# Mutating a nanobody against a bacteriocin immunity protein

The target is a bacteriocin immunity protein from Lactobacillaceae, or possibly one domain of it.

Target sequence: MFKTADKRKYLLDFLEKHPNLNHDEKKVISDTINSLNEPKVLPYREMTAMTNELQKLSLYGKLSDDGKILLKQLNRSNWFFGLYYNIRFFG

Starting nanobody, numbered sequentially along its chain: QVQLQESGGGLVQPGGSLRLSCAASGFTFSIVLMRWYRQAPGEEREFVAFIVVKTGSTNYADSVKGRFTISRDNGKNTLYLQMNSLKPEDTAVYFCVAYTYEYPASWGQGTQVTVSS

Predicted structure:
């Protein structure tokens, strides 16, 4: 999950499989897909920014069930990446 | 690998309507998401609307919601933007964009819409 193309593919697939995402969720995801299309983008930063926006929606009770699925998947990916990175470089 | 051609732009009076078309050719079966953008002179590109090809799920910018409708004819591989209640601030070049799993996305050349009395 480190290449820009892999992250963009993941988000496109999620949009396709989850038609019941709400307006705010679709906007955040679609904007992130667009940002990942920019040359020399830092894909980890863009995915983190999207995760933060989804966390804000959760705080205000605006996540749909599918939005909660996405946020859960993103949090698990960040946790595994952080754990793997910490073990490899600090352990 | 995907080619896009917009059409349907023109000059229209405020309150009028236009329908933009975006004909897709090439590997059109690979298209996952299609978006409309617009750009006025001296301004950055602005998101207008998108549609998820497989499901028909749509989304709109707040500035056009209720006035514009995005749709797609899968049999003709054509994306549409129905624009009603047009305002002078809608004046821009309108682009369609197709996203596949392959980078980069495919862009059309744009079609001019001018809303003026």
């Amino acid at each position: 999950m480190f290449k820009t193309a892999d992250k963009r593919k993941y988000l496109l697939d999620f949009l396709e499989k989850h038609p019941n995402l709400n307006h705010d969720e679709k906007k955040v995801i679609s904007d992130t897909i667009n940002s990942l299309n920019e040359p020399k983008v830092l894909p980890y930063r863009e995915m983190t920014a999207m995760t933060n926006e989804l966390q804000k929606l959760s705080l205000y009770g605006k996540l749909s069930d599918d939005g909660k699925i996405l946020l859960k998947q993103l949090n698990r990916s960040n946790w595994f990446f952080g754990l793997y990175y910490n073990i490899r470089f600090f352990g | 690998q995907v080619q896009l051609q917009e059409s349907g732009g023109g000059l229209v009076q405020p309150g009028g309507s236009l329908r933009l078309s975006c004909a897709a050719s090439g590997f059109t079966f690979s298209i996952v998401l299609m978006r409309w953008y617009r750009q006025a002179p001296g301004e950055e590109r602005e998101f207008v609307a998108f549609i998820v090809v497989k499901t028909g799920s749509t989304n709109y910018a707040d500035s056009v919601k209720g006035r514009f409708t995005i749709s797609r004819d899968n049999g003709k591989n054509t994306l549409y933007l129905q624009m009603n209640s047009l305002k002078p601030e809608d004046t821009a070049v309108y682009f369609c964009v197709a996203y596949t799993y392959e980078y980069p996305a495919s862009w059309g050349q744009g079609t001019q819409v001018t809303v003026s009395s």

Every structure and every effect on binding described here is predicted by computation, not measured.

## F50D

The first mutation puts aspartate in place of F50, in the nanobody's CDR2, whose ring rests against K26 and S30 of the target. It is predicted to destabilize the complex severely. The mutant cannot be placed on the target with confidence, so there are no new contacts to inspect. A carboxylate near a lysine looks attractive, but it probably cannot replace the broad nonpolar surface of the ring.

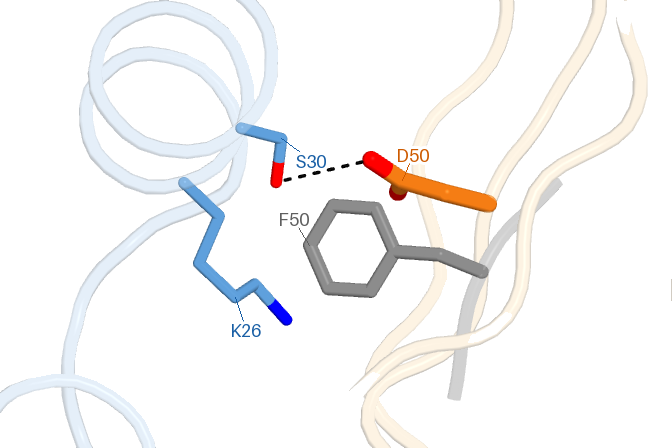
F50D beside target K26 and S30, with the old side chain in gray, the new one in orange and target residues in blue. Here and below, any dashes link polar atoms that lie close in one sampled model; the text goes by what most predictions agree on, which may be fewer bonds.

## E102D

E102, in CDR3, hydrogen bonds to target R8 through its backbone. Shortening it to aspartate makes essentially no difference to the calculation, and the starting design remains the current lead. D102 forms a salt bridge with target K9, while nanobody T100 and Y103 let go of target R8, and Y103 loses its hydrogen bond to the backbone of target N37. The gain and the losses may simply cancel.

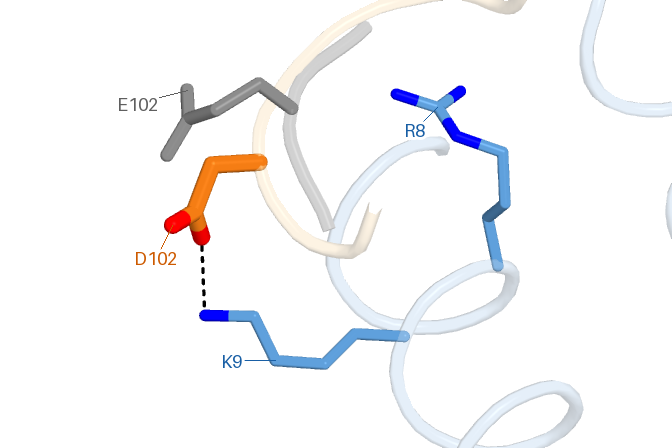
E102D with target R8 and K9.

## P104I

This mutant has isoleucine for P104, a CDR3 residue that only grazes target N37. It underperforms badly in silico and yields no reliable binding mode. So slight a contact does not explain the loss. Proline restricts the backbone, and it may be holding the loop in a shape that its neighbors need.

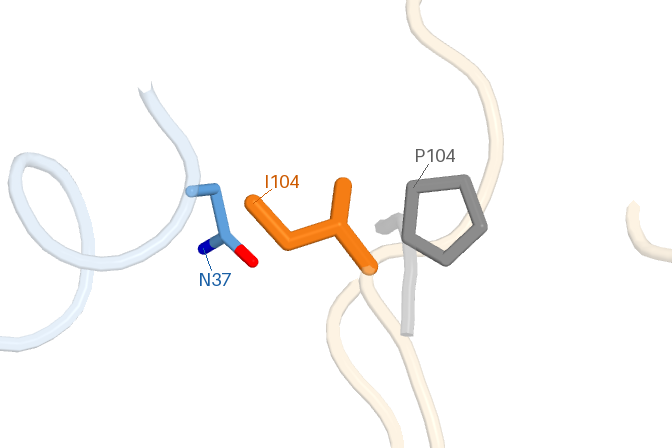
P104I with target N37.

## Y103N

Next door, Y103 lies against target R8 and N37 and hydrogen bonds to the N37 backbone. With asparagine here, the nanobody performs about as well in silico as the current lead. N103 just brushes R8, and nanobody E102 trades its backbone bond to R8 for a salt bridge with target K9. Either the ring contributes little, or the new charge pair makes up for it.

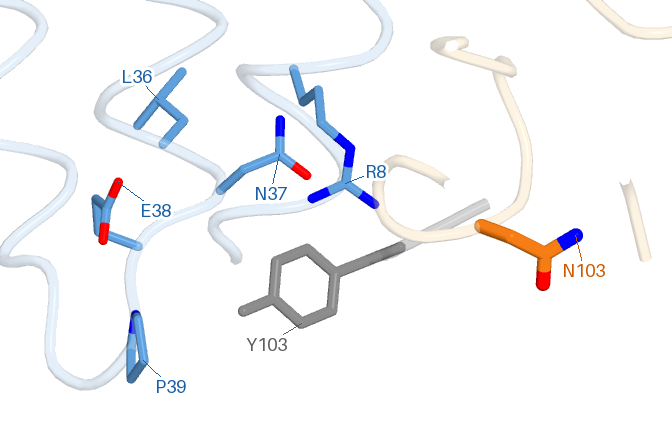
Y103N with target R8 and the stretch from L36 to P39.

## V32K

V32, in CDR1, sits against target L12 and E16, and the mutation swaps its short, branched side chain for lysine. This is predicted to stabilize the complex greatly, and the mutant becomes the current lead.

K32 keeps the contact with L12. Elsewhere on the nanobody, T55 shifts from target P19 to E16, Y99 leaves L12, and T100 loses its backbone bond to target R8. These changes do not obviously account for so large a gain. A plausible reading is that lysine's methylenes cover the leucine while its charge complements the nearby acidic residues D13 and E16 of the target, although this model shows no salt bridge to either.

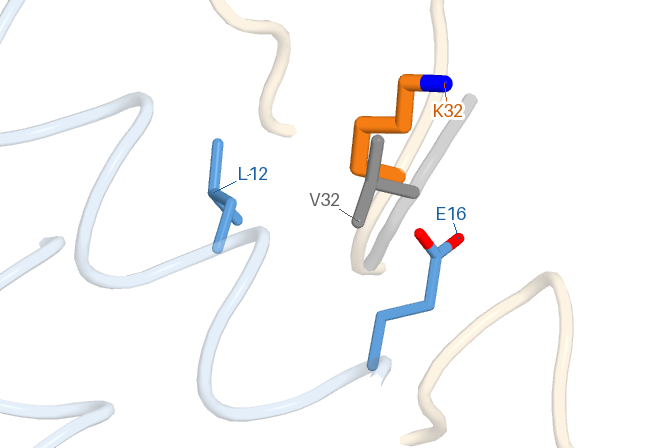
V32K with target L12 and E16.

## F50D on the V32K background

With K32 in place, aspartate again replaces F50, which still leans on target K26 and S30. The calculation clearly disfavors it. This time there is a structure to read: D50 hydrogen bonds to S30 but does not pair with K26. Nanobody K32 gains a salt bridge to target E16, among other adjustments, while L33 and S57 lose their hold on target L15 and P19, respectively. Polar contacts seem to be poor compensation for the ring.

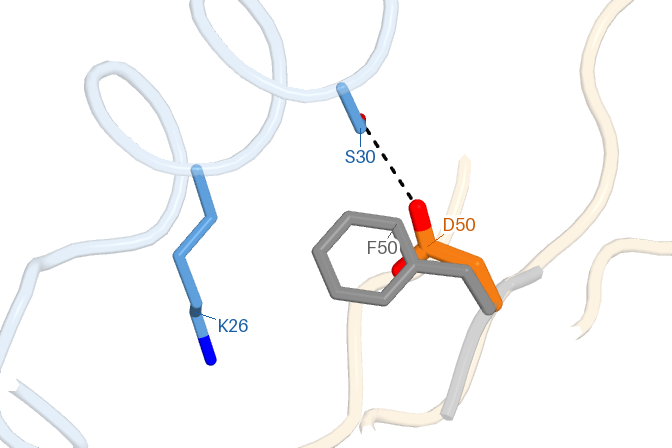
F50D on the V32K background, with target K26 and S30.

## F50Y

Tyrosine keeps the ring that F50 lays against target K26 and S30, adding only a hydroxyl. The mutant underperforms the current lead by a wide margin in silico, with no trustworthy placement on the target. The hydroxyl may be hard to accommodate in this particular version of the interface, but there are no contacts to check that against.

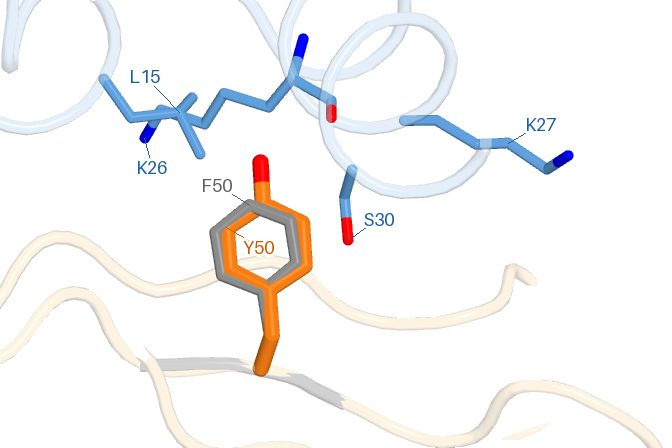
F50Y laid onto the earlier design's pose, with target L15, K26, K27 and S30.

## Y101L

In the current lead, Y101 of CDR3 spreads over target K9, L12 and D13, hydrogen bonds to D13, and reaches R8 through its backbone. Changing it to leucine is predicted to destabilize the complex. L101 retains only the K9 contact, and new salt bridges from nanobody K32 to target D13 and E16 do not rescue the mutant. The site probably suits tyrosine because it combines a wide, flat face with a polar tip.

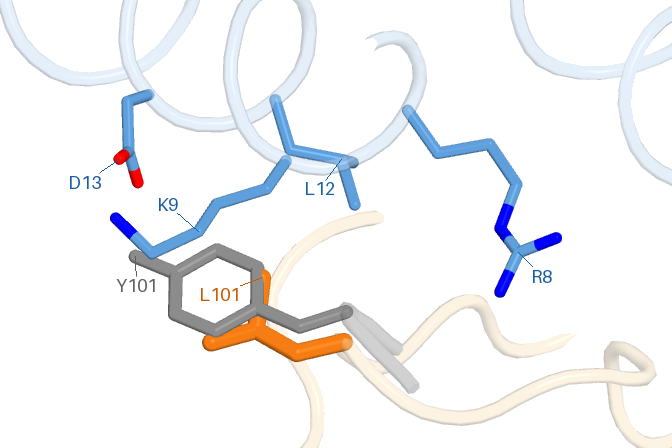
Y101L with target R8, K9, L12 and D13.

## Y99D

Y99, also in CDR3, touches target I33 and N37 and hydrogen bonds to N34. Here it becomes aspartate. The calculation strongly favors the mutation, making V32K/Y99D the current lead.

D99 forms a salt bridge with target R8, hydrogen bonds to N37 and contacts L12. Its neighbors adjust too: nanobody R35 leaves target S30 to hydrogen bond with N34, and framework residue Y37 settles against that same asparagine. The likely source of the gain is a compact carboxylate that can engage both an arginine and an amide, though the rearrangement around N34 may also contribute.

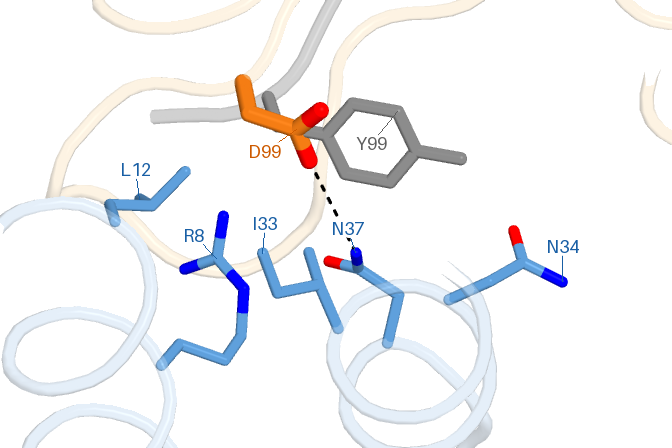
Y99D with target R8, L12, I33, N34 and N37.

## R35V

This mutation puts valine at R35, the CDR1 residue that now hydrogen bonds to target N34. A large destabilization of the complex is predicted, and no convincing bound arrangement emerges. Valine has neither arginine's reach nor its hydrogen bond donors, so the link to N34 is presumably lost.

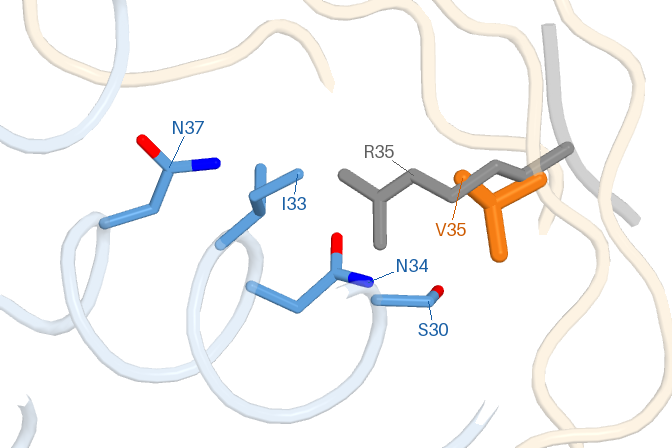
R35V with target S30, I33, N34 and N37.

## R35I

Isoleucine offers a somewhat larger hydrophobic replacement for R35 and its bond to target N34. It too is heavily disfavored by the calculation, again without a dependable structure. Taken together, the valine and isoleucine mutants suggest that this position needs length, polarity or positive charge, although they cannot tell us which.

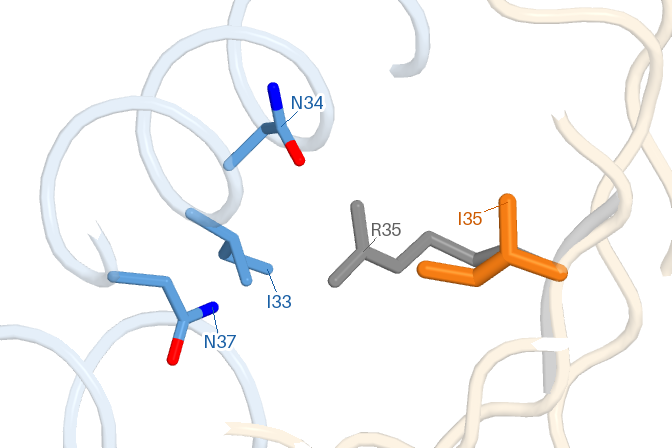
R35I laid onto the earlier design's pose, with target I33, N34 and N37.

## V52W

V52, in CDR2, nestles against target E16 and is here enlarged to tryptophan. In silico the mutant falls far short of the current lead, and its position on the target is uncertain. The simplest inference is steric: an indole may not fit where valine does without pushing the two surfaces apart.

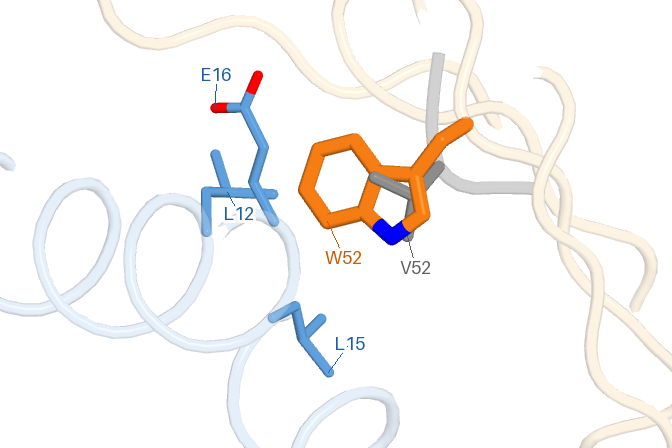
V52W with target L12, L15 and E16.

## F50Y on the V32K/Y99D background

Tyrosine returns at nanobody position 50, where phenylalanine now contacts target L15 as well as K26 and S30. The calculation neither favors nor disfavors it, so F50 stays. Y50 touches the same residues as the ring it replaces. The same mutation was very costly before Y99D, which suggests that the adjusted interface has room for the hydroxyl, though no use for it. A result on one background need not transfer to another.

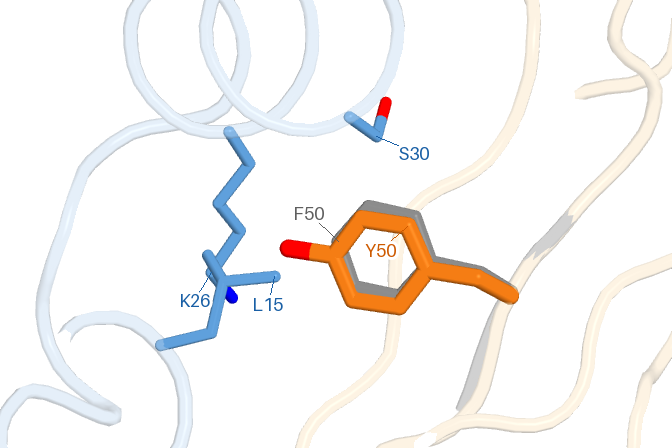
F50Y on the V32K/Y99D background, with target L15, K26 and S30.

## E102D on the V32K/Y99D background

Nanobody E102 meets target R8 through a backbone hydrogen bond in the current lead, and is once more shortened to aspartate. The predicted stability of the complex is about the same, and the mutation is not kept. D102 makes only glancing contact with R8. The length of this acidic side chain appears to matter little on either background.

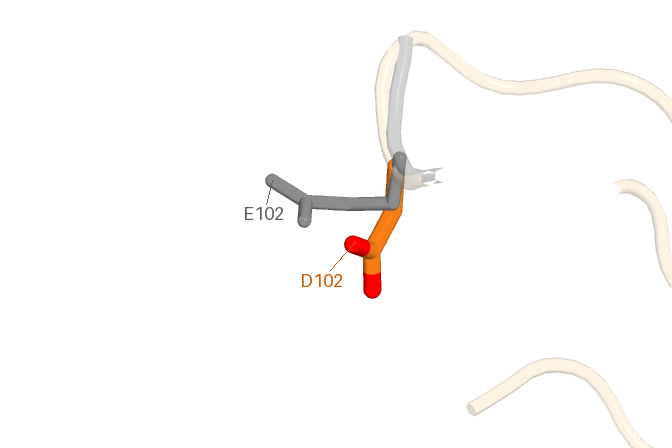
E102D on the V32K/Y99D background, with no target residue close enough to be drawn.

## S57Y

S57, in CDR2, sits against target P19 and hydrogen bonds to K26. The tyrosine mutant substantially underperforms in silico. Yet Y57 keeps both interactions, lies along K26 and adds hydrogen bonds to the target backbone at P19 and L21, while nanobody Y103 gains contact with target R8. The contacts do not explain the result. Fitting the larger ring may carry a cost in strain or desolvation that a richer network does not repay.

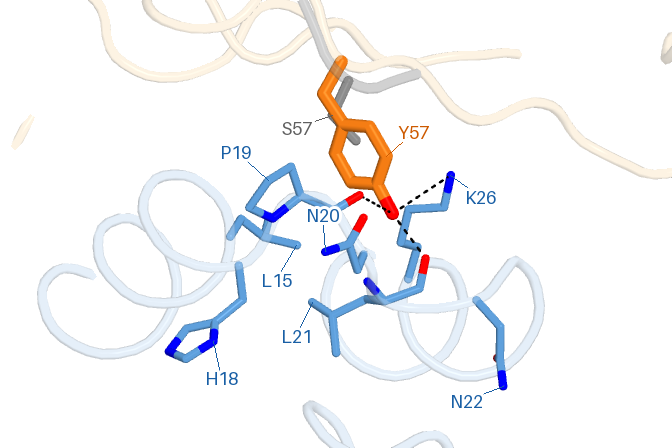
S57Y with target L15, K26 and the stretch from H18 to N22.

## K32R

In the current lead, nanobody K32 rests on target L12 and forms a salt bridge with E16. Exchanging it for arginine is neutral in the calculation, so lysine is retained. R32 reproduces both interactions, consistent with a site that accepts either kind of positive group at the end of a long aliphatic stem.

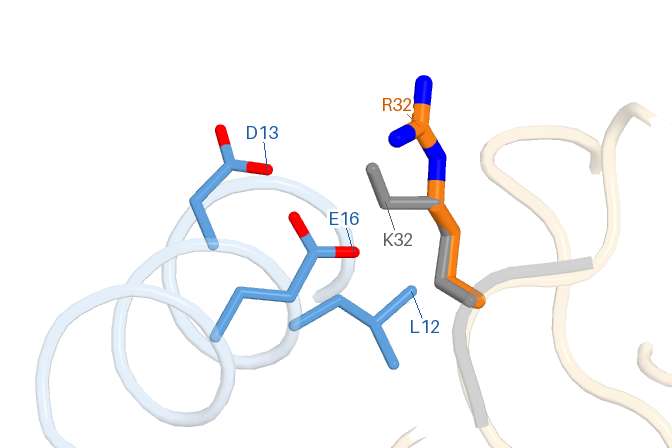
K32R with target L12, D13 and E16.

## V32K/Y99D and what the target wants

The best design overall is V32K/Y99D, which far outperforms the starting nanobody in silico and has a confidently predicted interface.

Final sequence: QVQLQESGGGLVQPGGSLRLSCAASGFTFSIKLMRWYRQAPGEEREFVAFIVVKTGSTNYADSVKGRFTISRDNGKNTLYLQMNSLKPEDTAVYFCVADTYEYPASWGQGTQVTVSS

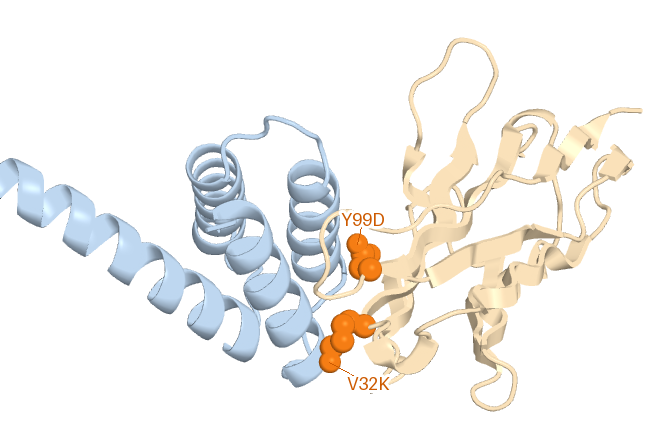
The whole final complex, with the target in pale blue, the nanobody in pale orange and the side chains of V32K/Y99D as orange spheres.

The predictions favor charges placed to complement the target's helical surface. Nanobody position 32 is best served by lysine or arginine, which can cover target L12 and reach E16. Position 99 favors aspartate over tyrosine, pairing with target R8 and hydrogen bonding to N37.

Around those charges, the predictions favor keeping an aromatic ring at nanobody position 50 against target L15, K26 and S30, with phenylalanine the safer choice across backgrounds. They also favor tyrosine at 101 over target K9 and D13, and arginine at 35 within reach of target N34. Small side chains suit nanobody positions 52 and 57, and proline appears useful at 104. Positions 102 and 103 tolerate the few substitutions tried, though 103 and 104 were examined only in the starting design.

The changes to avoid, by these calculations, are aspartate at 50, branched hydrophobic residues at 35, 101 or 104, and bulky aromatics at 52 or 57, even where a larger side chain makes more contacts in the model.